# Seminar: Redesigning a Three-Helix Minibinder, Swap by Swap

Our target was the Na+-translocating membrane potential-generating system MpsC domain-containing protein from Hyellaceae, possibly one domain of it. The binder was an 88-residue minibinder. All structures and binding outcomes here were computed; nobody measured them.

Target sequence: MTNNVPSRGEMERNLSQSIQAFYRDRLSCRVGKISCHIFGNQVAIIVENSVTSLERVLNNSEDQNFVRDLRNRIDCIVKSELITKIKQIIGVEVIDLTIDTTLEHNFTGVLVLLNEMPQTRKTKRN

Starting binder sequence: VDDDDLIELLQEALDLLSLFIEYYPSRGGGGSSDEESELEELEPEIAEAEREIKSKNLSESDIKSFVKIAILIFIQFMRRIRRDDDDD

Backbone model:
Amino acid sequence: MTNNVPSRGEMERNLSQSIQAFYRDRLSCRVGKISCHIFGNQVAIIVENSVTSLERVLNNSEDQNFVRDLRNRIDCIVKSELITKIKQIIGVEVIDLTIDTTLEHNFTGVLVLLNEMPQTRKTKRN
Amino acid sequence: VDDDDLIELLQEALDLLSLFIEYYPSRGGGGSSDEESELEELEPEIAEAEREIKSKNLSESDIKSFVKIAILIFIQFMRRIRRDDDDD
């Protein structure tokens, strides 16, 4: 078997690890479970416990518009980083990506549209 | 709240500030000089806090003070970014 062509599961695991490292290294945020699922030309990602402690502190002392704007700016950065990581790990282009974070339930949801289906180690010949 | 939680919060605030500076740099003639001066005045205190955290010789009172300073710096930076967006 070629070691240079990852399986779908390896891509999902590598992406999850890269996301965890980003939150840890750039946001000092220890996220919980990360779920990545590649299906067809799409990717679904859930990052549990993605709200920073700073946001929770500010949510108690600032108005909701301030904290919402803070999260929007964080998510813009996350979107940019995710597009780069998806290209590197999955090897196809991203057409677009939607991201949303709920402060109340402390998770981030991401849906990704790819320009084509990823190539995996066990690619069908048909 | 124990000391490890406060240190983690301080690190989060500093890392988020650094990330935002990278992605939302100061605008030239559009930025407020008062806000930039406030940020410059507080940067040495942030650097001192990082050294003291690494040395682990901080009292709980010192840690709480550094957390407050880092949060205030971040709030000031966010207010600058929001004003820049609202100027149009």

## The site

The target offered a mostly helical surface. One part of it was a greasy patch formed by Leu54, Val57 and Leu58, with a polar edge at Ser28, Thr52 and Ser53. Farther along came Leu27, Leu70, Ile74 and Ile77, flanked by the charged residues Arg26, Asp69, Arg73 and Glu81.

The binder used helices 1 and 3. On helix 1, Leu9, Leu16, Leu19 and Phe20 covered greasy target residues, while Glu12 and Asp15 made polar contacts. Tyr23 and Tyr24 sat at its end. On helix 3, Phe74, Ile75, Met78 and Ile81 lay against the target, and Arg82 and Asp85 paired with target charges.

Each mutant was built on the best design so far, and its swaps were carried forward only if it became the new best.

## L16K and Y23H

Our model estimated that L16K and Y23H together diminished binding. Leu16 had rested on target Ile74, and Tyr23 had covered Ile77 and hydrogen-bonded to Glu81. The mutant's placement was too uncertain to read new contacts. One likely reason is that Lys16 put a charge against a greasy residue. The start remained the best design.

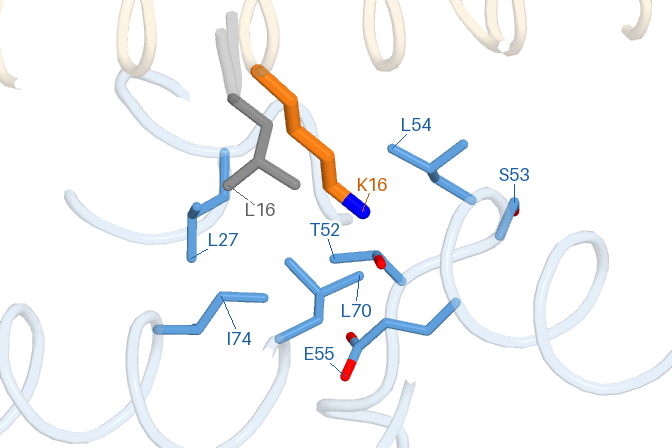
L16K laid onto the earlier design's pose, with the old side chain gray, the new one orange and target residues, including Leu54 and Ile74, blue. These views use one predicted model apiece and draw its polar contacts as dashes; the description keeps to bonds found in a majority of the models.

## L9F, D15R, Y24R and D85W

Relative to the running best, L9F, D15R, Y24R and D85W were predicted to disfavor complex formation. Leu9 had filled the patch at Ser53, Leu54 and Val57; Asp15 had hydrogen-bonded to Ser28; Tyr24 and Asp85 had both engaged Arg73. D85W removed a negative partner for Arg73, and Y24R set a positive charge near it, a plausible source of trouble. The model gave no dependable new pose, and the start stayed on top.

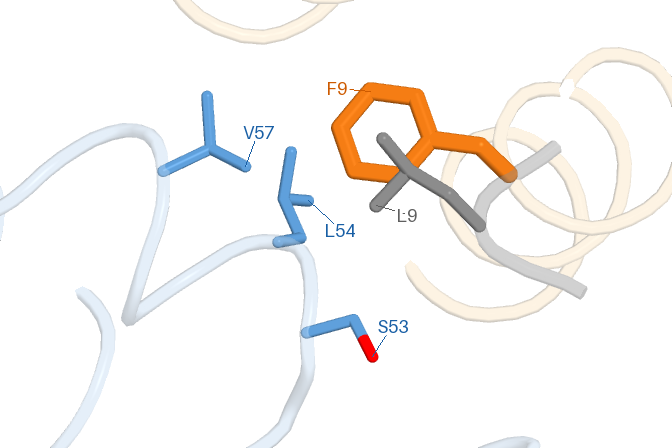
L9F beside target Ser53, Leu54 and Val57.

## E8L and L16I

Swapped into the running best, the E8L and L16I changes were predicted not to alter binding. Glu8 lost its salt bridge with target Arg30, and Leu8 made only faint contact there. Ile16 shifted from Ile74 to Leu27 and Thr52. Perhaps the site tolerated this because Ile is as greasy as Leu, but the pair can't be separated. Neither swap was carried forward.

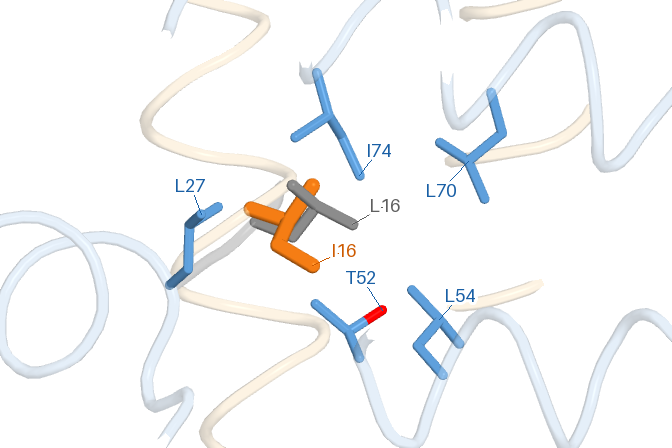
L16I among target Leu27, Thr52, Leu54, Leu70 and Ile74.

## L16K, I81V, R82V and D85Y

Due to L16K, I81V, R82V and D85Y, the interaction was predicted to be undermined. Arg82 had bridged to target Asp69, and Asp85 to Arg73; Val and Tyr carry no charge to replace those pairings. Ile81 had also lain against Arg73. Lost charge pairing may explain the result, though the new pose was unreliable and Lys16 was there too. The start was retained.

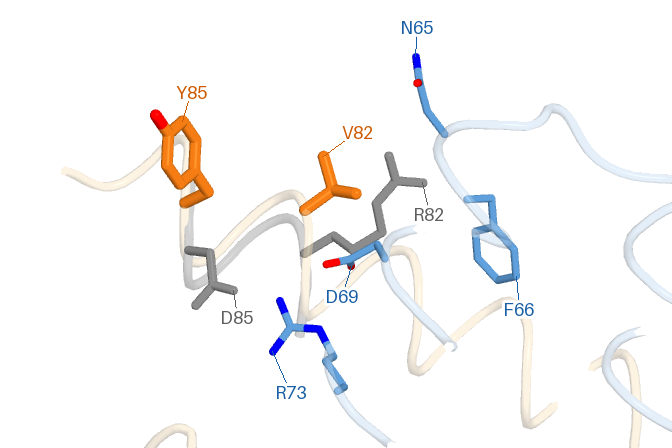
R82V and D85Y laid onto the earlier design's pose, near target Asn65, Phe66, Asp69 and Arg73.

## D15E, L19M, F20L and I81M

Following D15E, L19M, F20L and I81M, the target was predicted to be bound worse than by the running best. Leu19 had covered target Leu27 and Ile77, while Phe20 had spread over Leu70, Arg73, Ile74 and Ile77. Leu20 is smaller and lacks the aromatic ring, so lost coverage is a reasonable guess. With no settled pose, the contacts couldn't test it. The best design didn't change.

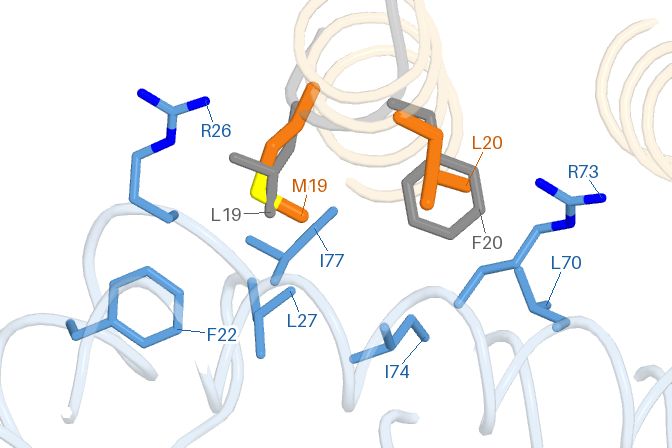
L19M and F20L with target residues including Leu27, Leu70, Ile74 and Ile77.

## L9A and L19I

Our model estimated that L9A and L19I diminished binding. Both positions had sat on greasy target residues: Leu9 on Leu54 and Val57, Leu19 on Leu27 and Ile77. Ala9 is much smaller, so it probably left part of that patch uncovered. Ile19's share is unclear, and the predicted pose was too shaky to help. The start held its place.

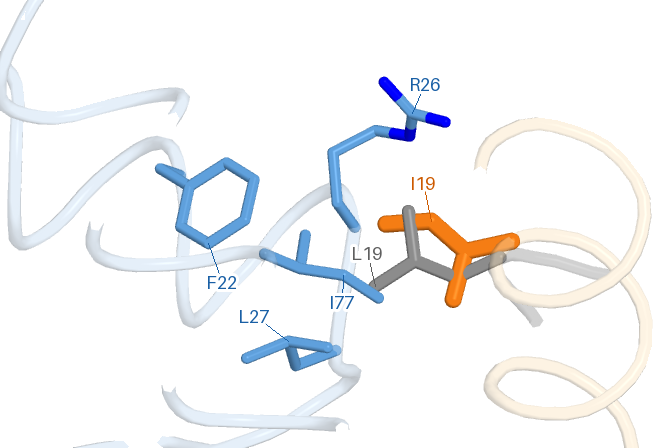
L19I near target Phe22, Arg26, Leu27 and Ile77.

## L19F and Y24F

Relative to the running best, L19F and Y24F were predicted to disfavor complex formation. Tyr24 had hydrogen-bonded to the backbone of target Arg73 and lain against Arg73 and Ile77. Phe24 kept the ring but lacked the hydroxyl, while Phe19 was bulkier than Leu. Either could have contributed, but no firm new contacts were available. Nothing was carried forward.

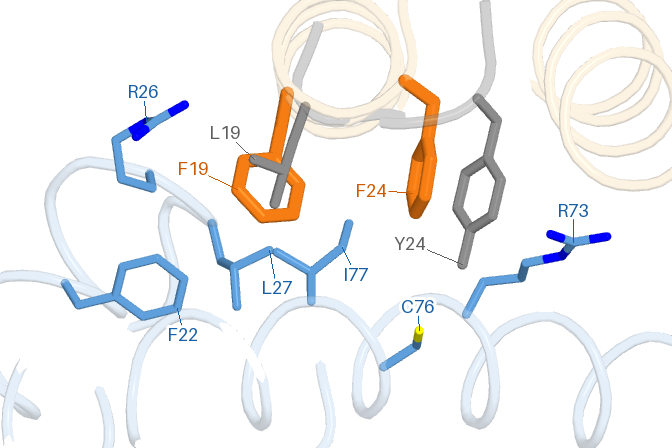
L19F and Y24F near target residues including Leu27, Arg73 and Ile77.

## L9I and L16S

Swapped into the running best, the L9I and L16S changes were predicted to impair binding. Ile9 preserved the greasy character that had suited Leu54 and Val57. Ser16 was small and polar where Leu16 had met target Ile74, making it the likelier weak point, though this mutant alone couldn't show that. Its pose was unresolved, and the start stayed best.

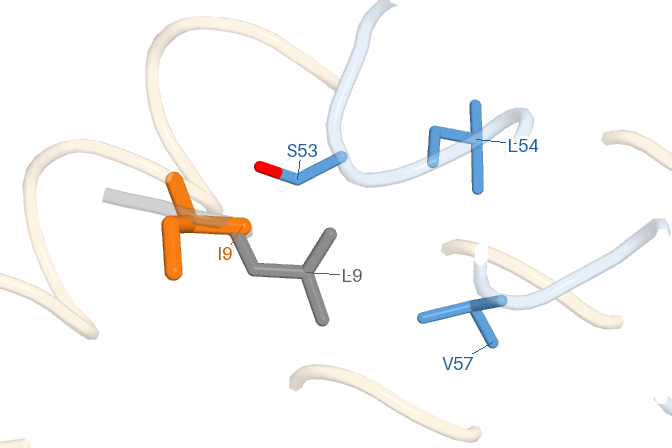
L9I laid onto the earlier design's pose, beside target Ser53, Leu54 and Val57.

## L9H and L19I

Due to L9H and L19I, the interaction was predicted to be undermined. His9 brought a polar ring to the patch where Leu9 had covered Leu54 and Val57, a probable mismatch. Ile19 again replaced Leu19 opposite Leu27 and Ile77, but its separate effect remained hidden. The model couldn't place the mutant with confidence. The start was kept.

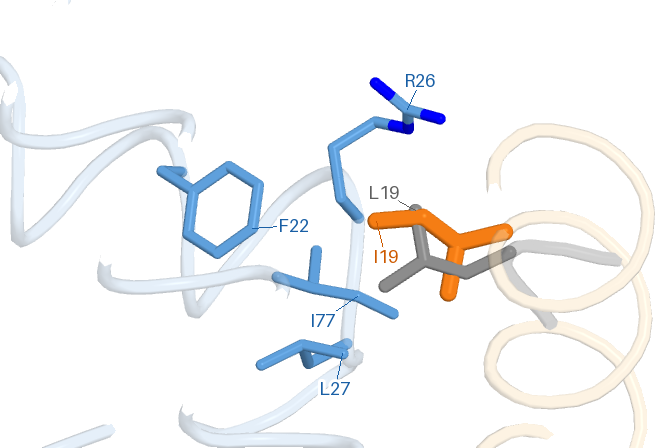
L19I beside target Phe22, Arg26, Leu27 and Ile77.

## E12N and F74L

Following E12N and F74L, the target was predicted to be bound far better than by the running best. Glu12 had hydrogen-bonded to the backbone of target Ser53 and Leu54. Asn12 kept those bonds and added the backbone of Leu27 and the side chain of Thr52. A compact, neutral amide may suit this polar edge better than an acid. Leu74, meanwhile, lost most of Phe74's contact with Leu54, Leu58 and Leu70, so its contribution was uncertain. Both swaps were carried forward.

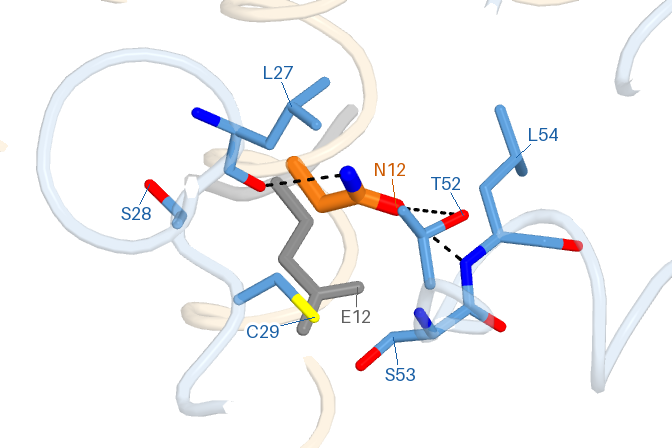
E12N among target residues including Leu27, Ser28, Thr52, Ser53 and Leu54.

## Q11T, F20Y, Y24M and I81S

Our model estimated that Q11T, F20Y, Y24M and I81S greatly diminished binding. Gln11 had touched target Ser28; Phe20 had covered Leu70, Arg73 and Ile77; Tyr24 and Ile81 had both met Arg73. Ser81 was smaller and more polar than Ile, and Met24 lacked Tyr's ring and hydroxyl. Those losses may have added up, but the pose was too uncertain to divide the blame. The Asn12 and Leu74 design remained best.

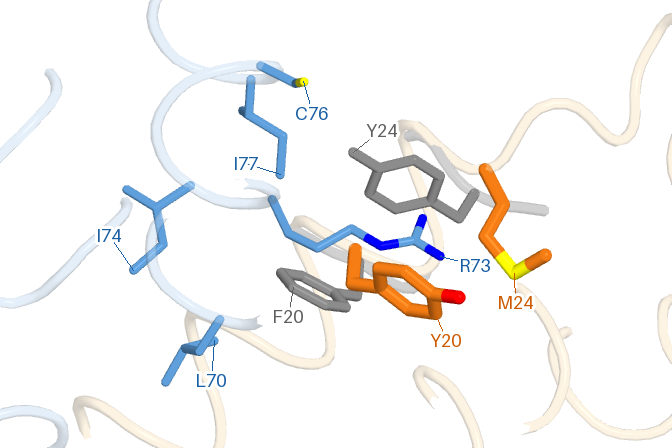
F20Y and Y24M near target Leu70, Arg73, Ile74, Cys76 and Ile77.

## E8K and D85S

Relative to the running best, E8K and D85S were predicted to disfavor complex formation. Here the contacts could be read. Lys8, like Glu8, made only slight contact with Ser28 and Ser53. Ser85 lost the salt bridge with target Arg73 and scarcely reached it. That missing charge pair is the clearest candidate reason. Phe20 gained contact with Ile74, while Leu16 lost Leu54. The swaps were dropped.

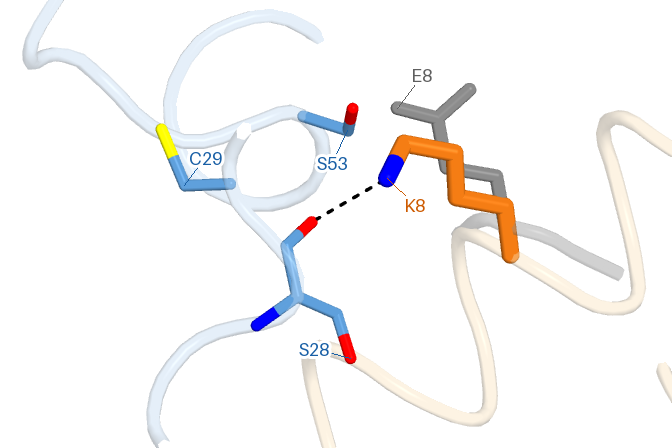
E8K near target Ser28, Cys29 and Ser53.

## E22A, Y23F, Y24H and D85E

Swapped into the running best, the E22A, Y23F, Y24H and D85E changes were predicted to impair binding severely. Glu22 had bridged to target Arg26, despite lying near the like-charged Glu81. Tyr23 had hydrogen-bonded to Glu81. Ala22 couldn't pair with Arg26, and Phe23 had no hydroxyl, so lost polar contacts are a fair suspicion. Glu85 kept the negative charge. No reliable pose emerged, and the best design stood.

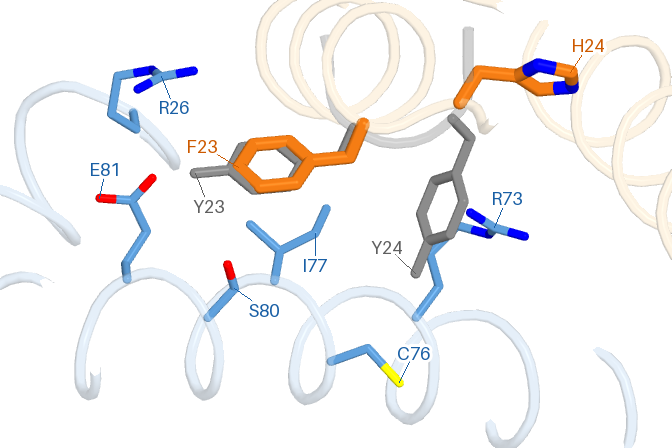
Y23F and Y24H near target residues including Arg73, Ile77 and Glu81.

## L16I and I75K

Due to L16I and I75K, the interaction was predicted to be reinforced. Ile16 kept contact with target Leu54 and Ile74 but gave up Leu27. Lys75 stayed against Phe66 and gained a salt bridge with Glu62. That opposite-charge pairing may have helped, although the swaps came together. Ala13 also gained Leu54, and Ile71 gained Leu58. Ile16 and Lys75 both went forward.

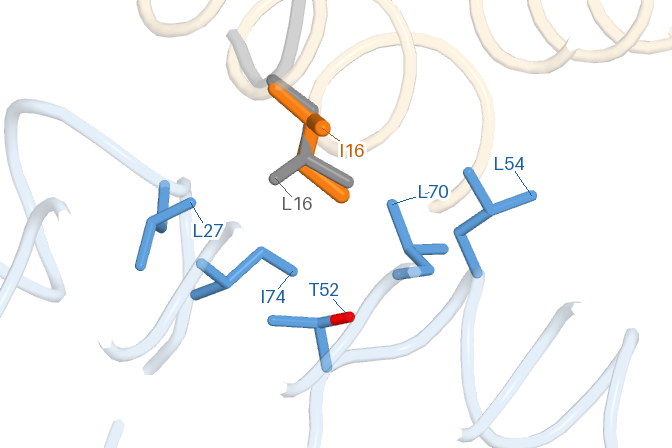
L16I among target Leu27, Thr52, Leu54, Leu70 and Ile74.

## L9I, V67I, R82Q and D85E

Following L9I, V67I, R82Q and D85E, the target was predicted to be bound better than by the running best. Ile9 held the same three contacts as Leu9, and Glu85 preserved the bridge to target Arg73. Gln82 traded its salt bridge with Asp69 for a hydrogen bond to Arg73. Ile67 had no steady contact. Glu8 gained Ser53, which may have helped, but no swap could be singled out. All four were carried forward.

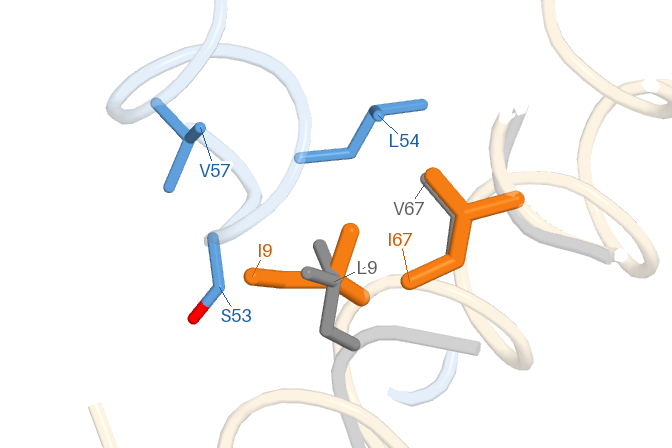
L9I and V67I near target Ser53, Leu54 and Val57.

## D15S, F20L, Y23D and K75I

Our model estimated that D15S, F20L, Y23D and K75I diminished binding. Ser15 lost contact with Arg26 and the hydrogen bond to the backbone of Ser28. Leu20 touched only Arg73, giving up Leu70 and Ile77. Asp23 lost Glu81, and Ile75 lost the salt bridge Lys75 had made with Asp63. Reduced greasy coverage and polar pairing together fit the result. The best design so far was unchanged.

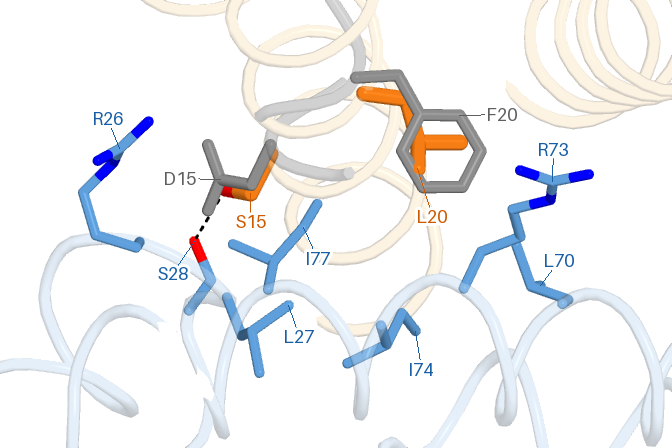
D15S and F20L near target residues including Arg26, Ser28, Leu70, Arg73 and Ile77.

## N12H, D15E, E22Q and E85I

Relative to the running best, N12H, D15E, E22Q and E85I were predicted to disfavor complex formation strongly. His12 lost hydrogen bonds to the backbone of target Leu27 and Leu54. Glu15 lost Arg26, Gln22 exchanged a salt bridge with Arg26 for a hydrogen bond, and Ile85 lost the bridge to Arg73. Weaker charge pairing is a likely part of the story. None of these swaps was kept.

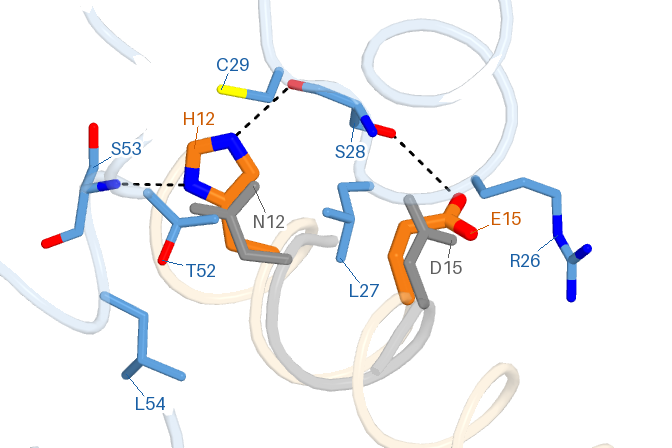
N12H and D15E near target residues including Leu27, Ser28, Thr52, Ser53 and Leu54.

## Y23D and S59T

Swapped into the running best, the Y23D and S59T changes were predicted to impair binding. Residue 59 had no steady target contact before or after, which points toward Y23D. Asp23 still touched target Ile77 but lost Glu81, whose negative charge it shares; repulsion is a plausible reason. Tyr24 also lost Ile77, and Gln82 lost its bond to Arg73. The best design so far stayed in place.

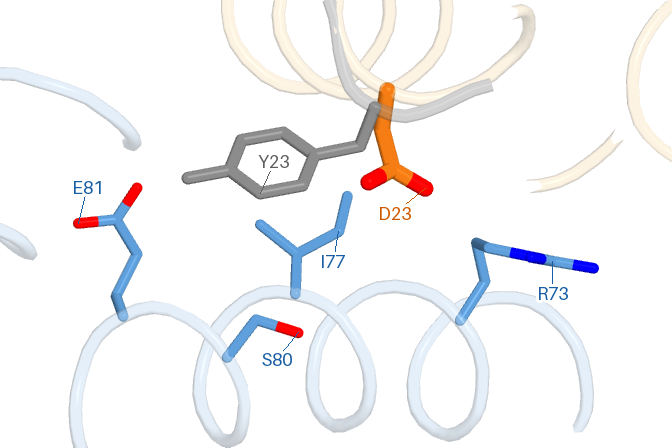
Y23D near target Arg73, Ile77, Ser80 and Glu81.

## The final design

The overall best was the mutant that brought in L9I, V67I, R82Q and D85E, on top of E12N, F74L, L16I and I75K. It was predicted to bind far better than the start.

Final binder sequence: VDDDDLIEILQNALDILSLFIEYYPSRGGGGSSDEESELEELEPEIAEAEREIKSKNLSESDIKSFIKIAILILKQFMRRIQRDEDDD

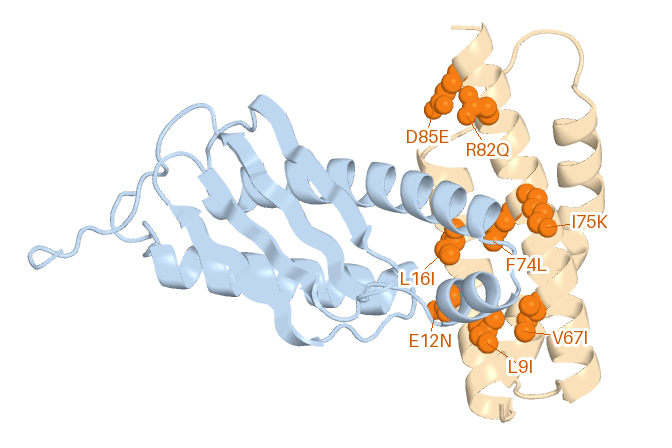
The whole final complex, with the target pale blue, the binder pale orange and the side chains that differ from the start shown as orange spheres.

## What this target wants from a binder

For the patch at Leu54 and Val57, the predictions favor a greasy, branched side chain at binder position 9. Leu and Ile both served in leading designs; mutants with Ala, His or Phe there fared worse, always with companion swaps. Position 16 likewise favors Leu or Ile, and Lys or Ser is best avoided.

At the polar edge, Asn12 is the favored choice, reaching several backbone positions. Asp15 complements it at Ser28; mutants with Arg, Glu or Ser there all did worse, though never as single swaps.

Around Leu27, Leu70 and Ile77, keep Leu19 and Phe20. Keep Tyr23 and Tyr24 too: no replacement tried at either position accompanied a gain, and Asp23 looks especially poor beside Glu81.

Charge should match the target. Glu22 suits Arg26, an acid at 85 suits Arg73, and Lys75 suits the acidic residues near Phe66. Position 82 accepted Gln in a winning combination, so Arg isn't essential there. Ile81 is a sensible residue to keep against Arg73.

Most swaps travelled in groups, so these are leanings from predictions, and each would need testing alone, then at the bench.